The target was a bacterial protein containing a gamma-glutamylcyclotransferase AIG2-like domain.

Target sequence: MQRLFVYGSLGPGRPNEHLMQKIGGQWQAASLRGRLLEKGWGAGMGFPGLAIDADGEEIHGHVFVSDRLAEHWPALDEFEGSEYRRVATRVTLADGAQVDAYVYALRD

Its site was built mostly from loops and spanned three stretches: G13 to H18, E38 to F47, and E78 to E83. A 69-residue minibinder faced it with its second and third helices.

Starting binder: SRAALARELRDEVDRVLGRTPGATERAQRGLRAYALRVVARESPRAARRRIRLVIGNAVHAIRHALRQQ

The two are predicted to dock like this:
Amino acid sequence: MQRLFVYGSLGPGRPNEHLMQKIGGQWQAASLRGRLLEKGWGAGMGFPGLAIDADGEEIHGHVFVSDRLAEHWPALDEFEGSEYRRVATRVTLADGAQVDAYVYALRD
Amino acid sequence: SRAALARELRDEVDRVLGRTPGATERAQRGLRAYALRVVARESPRAARRRIRLVIGNAVHAIRHALRQQ
Repeated sequence: MQRLFVYGSLGPGRPNEHLMQKIGGQWQAASLRGRLLEKGWGAGMGFPGLAIDADGEEIHGHVFVSDRLAEHWPALDEFEGSEYRRVATRVTLADGAQVDAYVYALRD
Repeated sequence: SRAALARELRDEVDRVLGRTPGATERAQRGLRAYALRVVARESPRAARRRIRLVIGNAVHAIRHALRQQ
């Protein structure tokens, strides 16, 4: 079982959620610490990129949980493009529990 | 040349978003800037593929926003 933290256009009710719907899984509200920057392909449309930073602000989003994520990482990597890298991190669920998840964060 | 490719892809952004109801100048400017960054880093074939994909994603997102109004 793998998790992806989503904070942009792939999220619930957001324009590109259909890509996650094709994978199939469950959403859980979550947060992590970082900074949102006007970088990435969606920045001009209100979808900034993330830099993970423990001293940063609380970034609210959702964790997508699915057994099928492993077979779809290549498609998600292509969607996000080379300005992002998929990294492992810890995120905080709405109940306060911390779980491991991947996230697409801006490359340095 | 990279300059010619950058001009080609910027013009494609402007052409498509200029005809997309709901597209803002900020969205167009953002995608033009993105195209320049892609051209600087990727082969011409990869850059064309990347920008066409992103234009499609952007048009989809703009149309989604209009449905929310």

All structures and outcomes described here were computed from models of the interface, and none was measured.

## Mutant 1: A27L and Y34F

Together, A27L and Y34F likely disfavored complex formation severely, and no reliable pose emerged. In helix 2, A27 had grazed target G44 and M45, while Y34 had rested against W41 and E83. Either the added bulk or the missing hydroxyl could have been responsible.

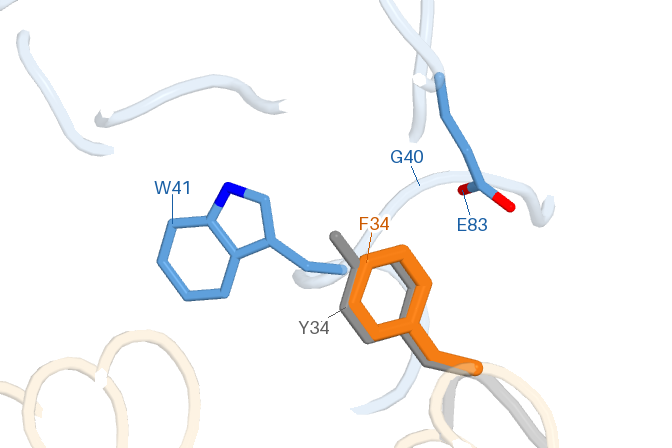
Y34F overlaid on the earlier pose near target G40, W41 and E83, with the old side chain gray, the new one orange and target residues blue. These views use one predicted model apiece and draw its polar contacts as dashes; the discussion ignores those that don't recur across predictions.

## Mutant 2: A61K

With A61K in the binder, predicted affinity fell sharply. A61, in helix 3, had packed against target P15. The lysine mutant could not be placed with confidence, suggesting that a long, charged side chain did not fit there.

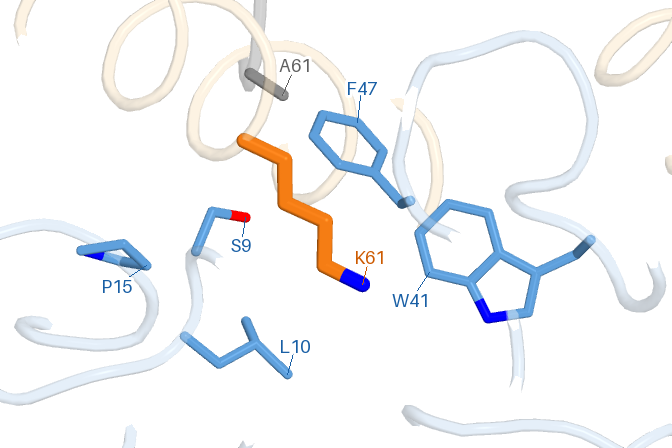
A61K with target P15, W41 and F47.

## Mutant 3: V54K and A61S

Swapped into the starting design, V54K and A61S greatly impaired modelled binding and left the pose uncertain. Both put polar groups at nonpolar contacts in helix 3, V54 with target W41 and A61 with P15, though their separate costs were unknown.

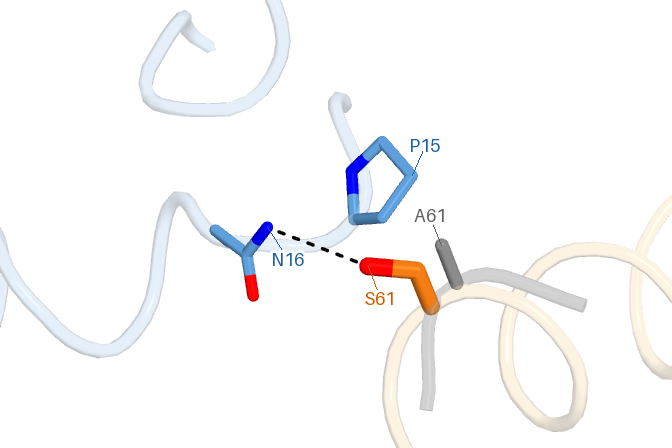
A61S with target P15 and N16.

## Mutant 4: H60R and H64W

Predicted binding after H60R and H64W improved, and this mutant became the current lead. In helix 3, R60 still packed against target P15 and H18, but hydrogen-bonded to N16 in place of H18 and the P15 backbone. H64 had touched only P15, whereas the larger W64 covered R14, P15 and F47 and hydrogen-bonded to the G13 backbone.

Elsewhere, binder I62 reached M45, while R37 lost its packing with E83 and E42 its bond to S82. Broader coverage of the P15 loop plausibly outweighed those losses, but neither substitution could be credited alone.

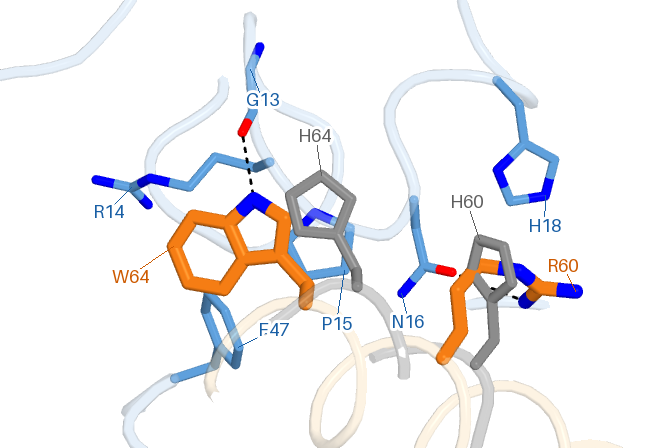
H60R and H64W with target G13, R14, P15, N16, H18 and F47.

## Mutant 5: A58M and R60E

The pair A58M and R60E likely disfavored complex formation. M58, in helix 3, packed against target M45 just as alanine had. The shorter, acidic E60 kept none of arginine's contacts with P15, N16 and H18, and binder W64 now touched G13 without its hydrogen bond. Position 60 seemed the likelier cause, though it was not isolated.

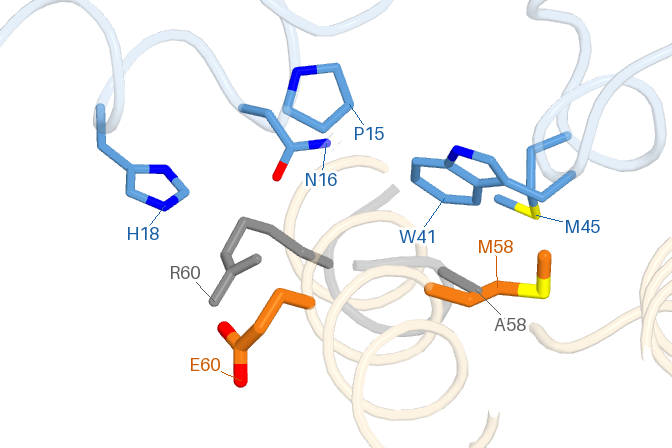
A58M and R60E with target P15, N16, H18, W41 and M45.

## Mutant 6: A61G

When A61G was introduced, expected affinity fell. Without its methyl group, position 61 hardly reached target P15. Glycine also tends to destabilize helices, which may have added to the cost.

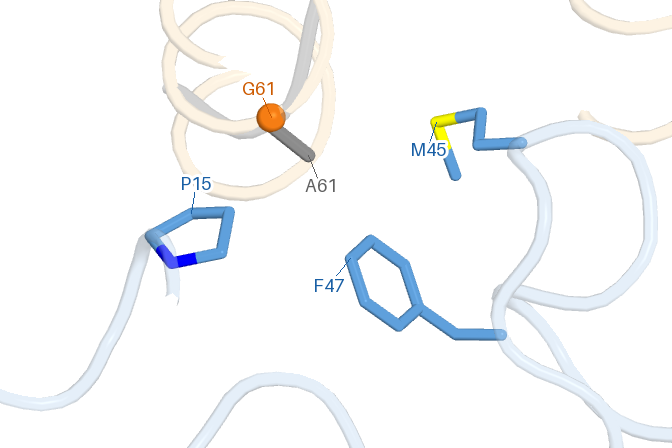
A61G with target P15, M45 and F47.

## Mutant 7: L31F and A58G

In the current lead, L31F and A58G severely impaired predicted binding, leaving no dependable pose. L31, in helix 2, had only brushed target W41 and M45, and A58 had packed against M45. Crowding by phenylalanine and loss of the alanine methyl were both possible causes.

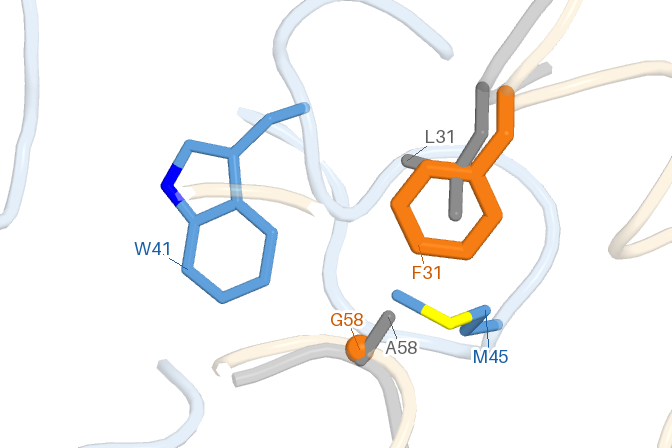
L31F and A58G with target W41 and M45.

## Mutant 8: Y34H

Modelled binding after Y34H was much weaker, and the pose became uncertain. The smaller, more polar histidine ring presumably could not replace tyrosine's broad contact with target W41 and E83.

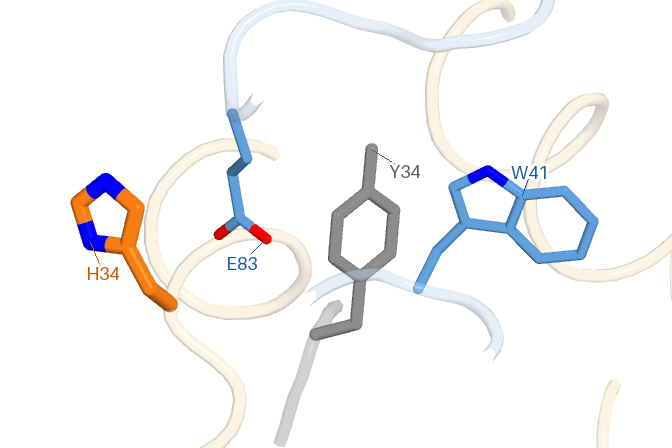
Y34H overlaid on the earlier pose near target W41 and E83.

## Mutant 9: R26Y

R26Y likely disfavored complex formation strongly. In helix 2, R26 had formed a salt bridge with target E38 and packed against G44. Tyrosine kept the packing and offered E38 a neutral hydrogen bond, a modest change that did not explain so large a drop.

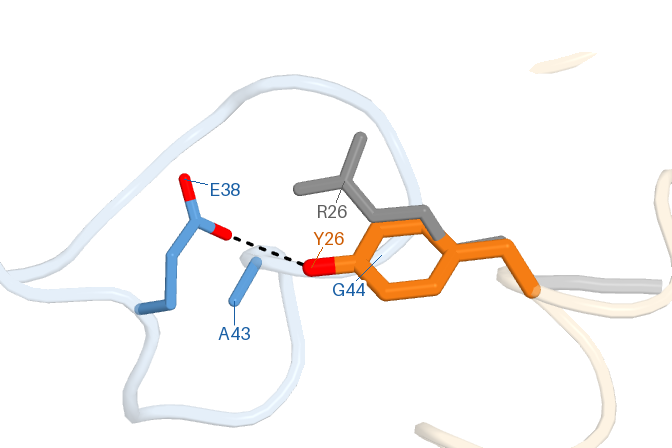
R26Y with target E38, A43 and G44.

## Mutant 10: A58V

Putting A58V into the binder lowered predicted affinity. Valine kept target M45 and added W41, and binder A27 also gained packing with M45, so the contacts did not account for the result. Valine's branched side chain may have sat poorly in the helix.

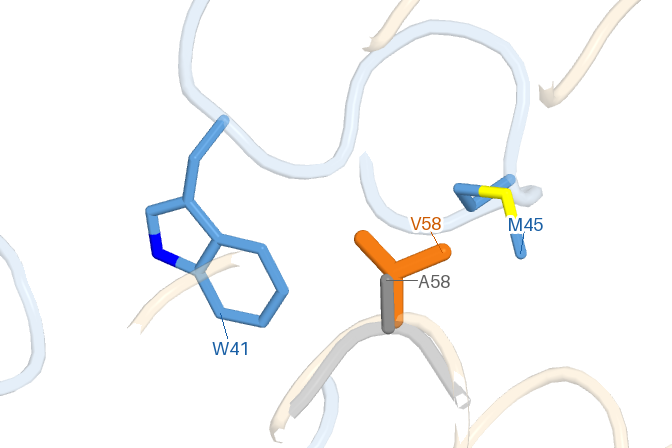
A58V with target W41 and M45.

## Mutant 11: A27N

The A27N substitution boosted modelled binding and was carried forward. Where alanine had skimmed target G44 and M45, asparagine hydrogen-bonded to the G44 backbone and packed against M45. Binder R37 also regained its packing with E83. A short amide seemed well suited to the exposed backbone of this glycine-rich loop.

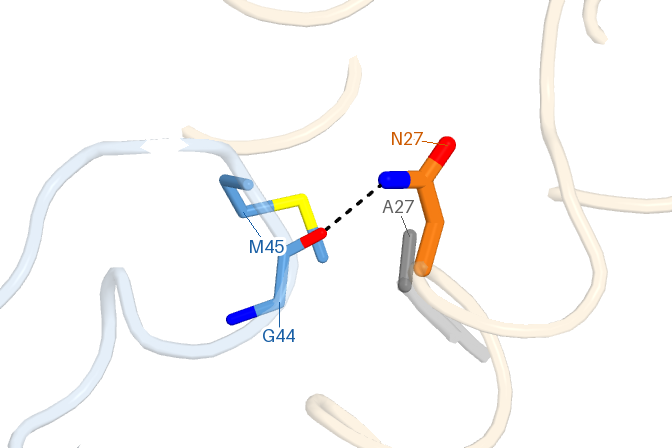
A27N with target G44 and M45.

## Mutant 12: Y34N

Predicted binding after Y34N was reduced. Tyrosine had lain against target G40, W41 and E83, which asparagine scarcely reached. Binder R37 gained a hydrogen bond to the G40 backbone, but I62 lost M45. As with histidine, a smaller side chain apparently covered too little of this surface.

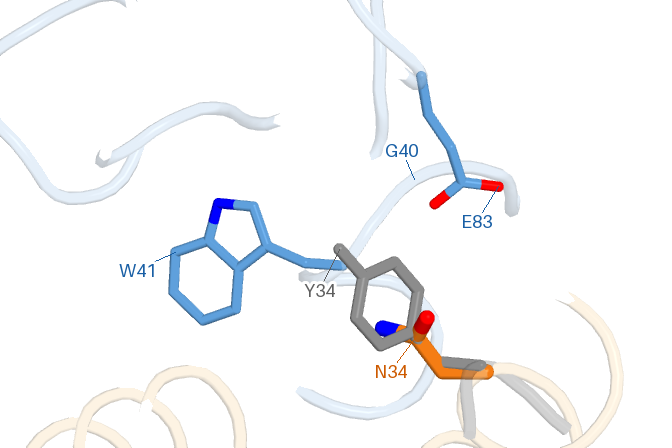
Y34N with target G40, W41 and E83.

## Mutant 13: R26M

R26M likely disfavored complex formation. Methionine preserved the packing against target G44 but could not form the salt bridge with E38, which may have mattered in this version of the binder.

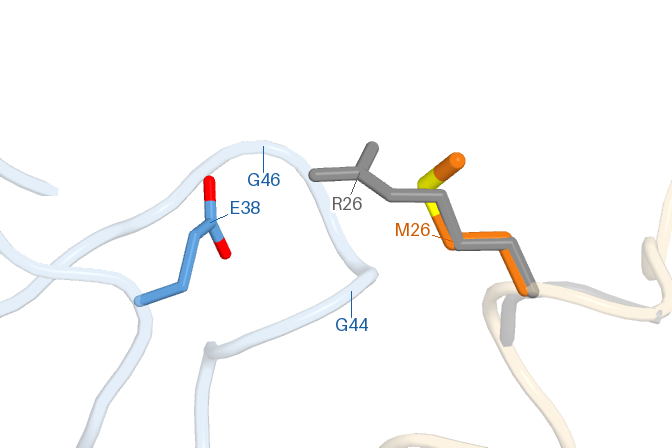
R26M with target E38, G44 and G46.

## Mutant 14: A58Y

With A58Y in the binder, predicted affinity rose, making this the current lead. Alanine had touched only target M45. Tyrosine packed against W41, G44 and M45 and hydrogen-bonded to the backbones of W41 and G44. A ring tipped with a hydroxyl probably suited this loop in a way that the nonpolar valine and methionine could not.

Nearby, binder R26 gained a bond to the A43 backbone and A61 reached M45. The packing of N27 with M45, R37 with E83 and N57 with F79 was lost.

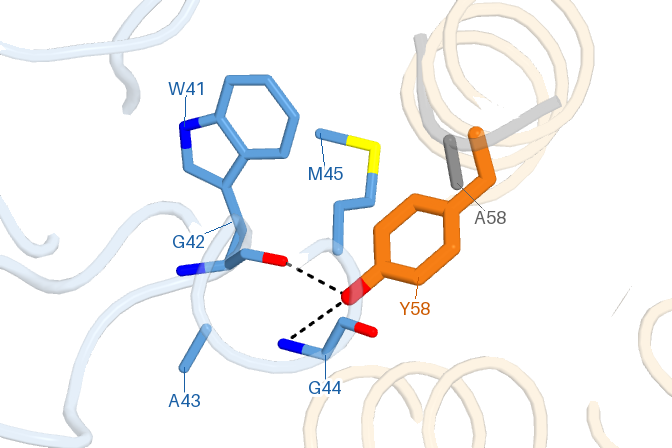
A58Y with target W41, G44 and M45.

## Mutant 15: A61L

Swapped into the current lead, A61L impaired modelled binding. Leucine added target W41 and F47 to alanine's contacts with P15 and M45, and binder N27 and I62 regained M45. However, W64 lost its hydrogen bond to G13 and its packing with G13 and R14. The extra bulk appeared to be accommodated at the tryptophan's expense.

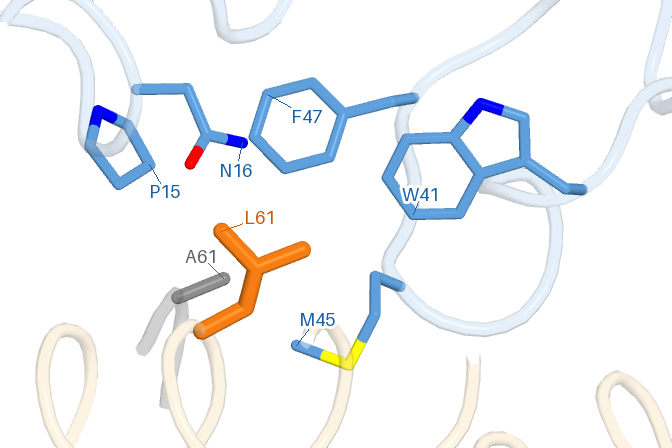
A61L with target P15, W41, M45 and F47.

## Mutant 16: R41L

Predicted binding after R41L was essentially unchanged, and the substitution was not kept. Binder R41, in helix 2, had formed a salt bridge with target E83, whereas leucine made no lasting contact. The bridge may have been redundant because binder R37 also paired with E83.

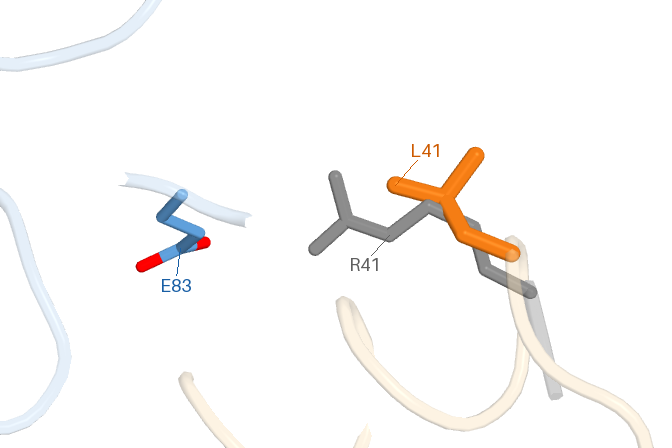
R41L with target E83.

## Mutant 17: N57Y

N57Y likely favored complex formation and joined the current lead. Asparagine, in helix 3, had by then packed only against target W41, while tyrosine spanned W41 and F79. Binder R60 also moved its hydrogen bond from N16 to H18. Bridging the target's aromatic side chains with another ring plausibly explained the gain.

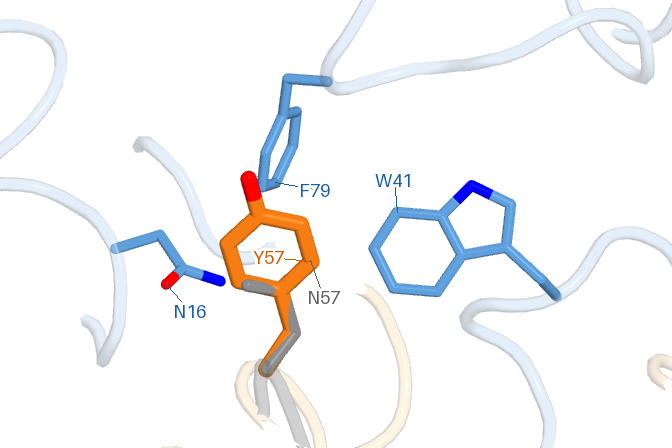
N57Y with target N16, W41 and F79.

## Mutant 18: R50M and V54T

When R50M and V54T were introduced, expected affinity fell steeply and no trustworthy pose remained. In helix 3, R50 had hydrogen-bonded to the backbone of target E78, F79 and E80, which methionine's side chain could not do. Threonine put a hydroxyl where V54 had packed against W41. Either could have caused the loss.

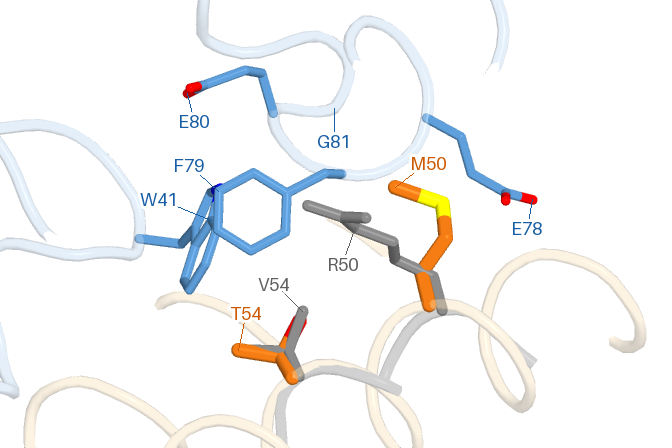
R50M and V54T overlaid on the earlier pose near target W41, E78, F79 and E80.

## Mutant 19: R26A

The R26A substitution made little difference to predicted binding and was not kept. Alanine gave up the salt bridge to target E38 and the bond to the A43 backbone, and only grazed G44. The contacts did not explain why this was tolerated when tyrosine and methionine were not. Those were tested before Y58 engaged the same loop, so the surrounding binder may have mattered.

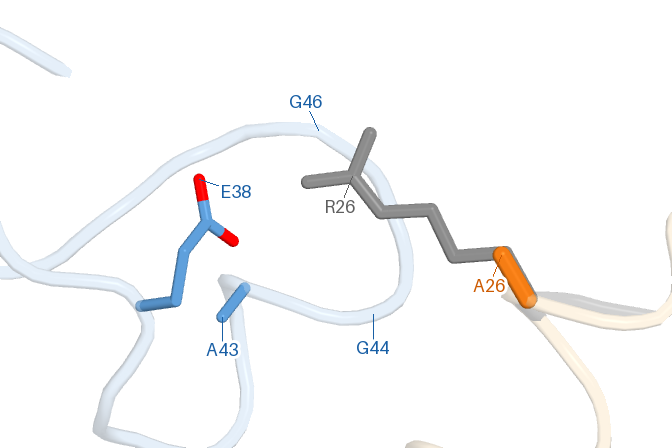
R26A with target E38, A43 and G44.

## What the predictions favored

The best design was mutant 17, which carried A27N, N57Y, A58Y, H60R and H64W. It had a confidently modelled interface and was predicted to bind far better than the start.

Final binder: SRAALARELRDEVDRVLGRTPGATERNQRGLRAYALRVVARESPRAARRRIRLVIGYYVRAIRWALRQQ

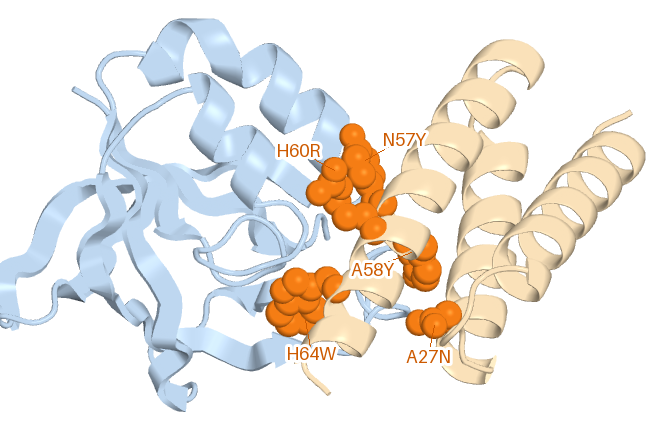
The final complex, with the target pale blue, the binder pale orange and side chains that differ from the start as orange spheres.

The predictions favored aromatic side chains around target W41 and hydrogen bonds to loop backbone. Tyrosine was preferred at binder positions 34, 57 and 58, with Y57 reaching F79 and Y58 bonding to W41 and G44. A short amide at 27 also engaged G44. At the P15 loop, R60 and W64 were favored as a pair, and position 61 did best as alanine, with both smaller and larger residues faring worse.

Binder R50, against the E78 to E80 backbone, and V54, against W41, looked worth keeping, although neither was changed alone. The salt bridges from R26 and R41 were individually dispensable in later designs, while those from R37 and R49 went untested. The models argued against smaller polar residues at 34, valine at 58, and tyrosine or methionine at 26, and less certainly against an acid at 60 or a polar residue at 54.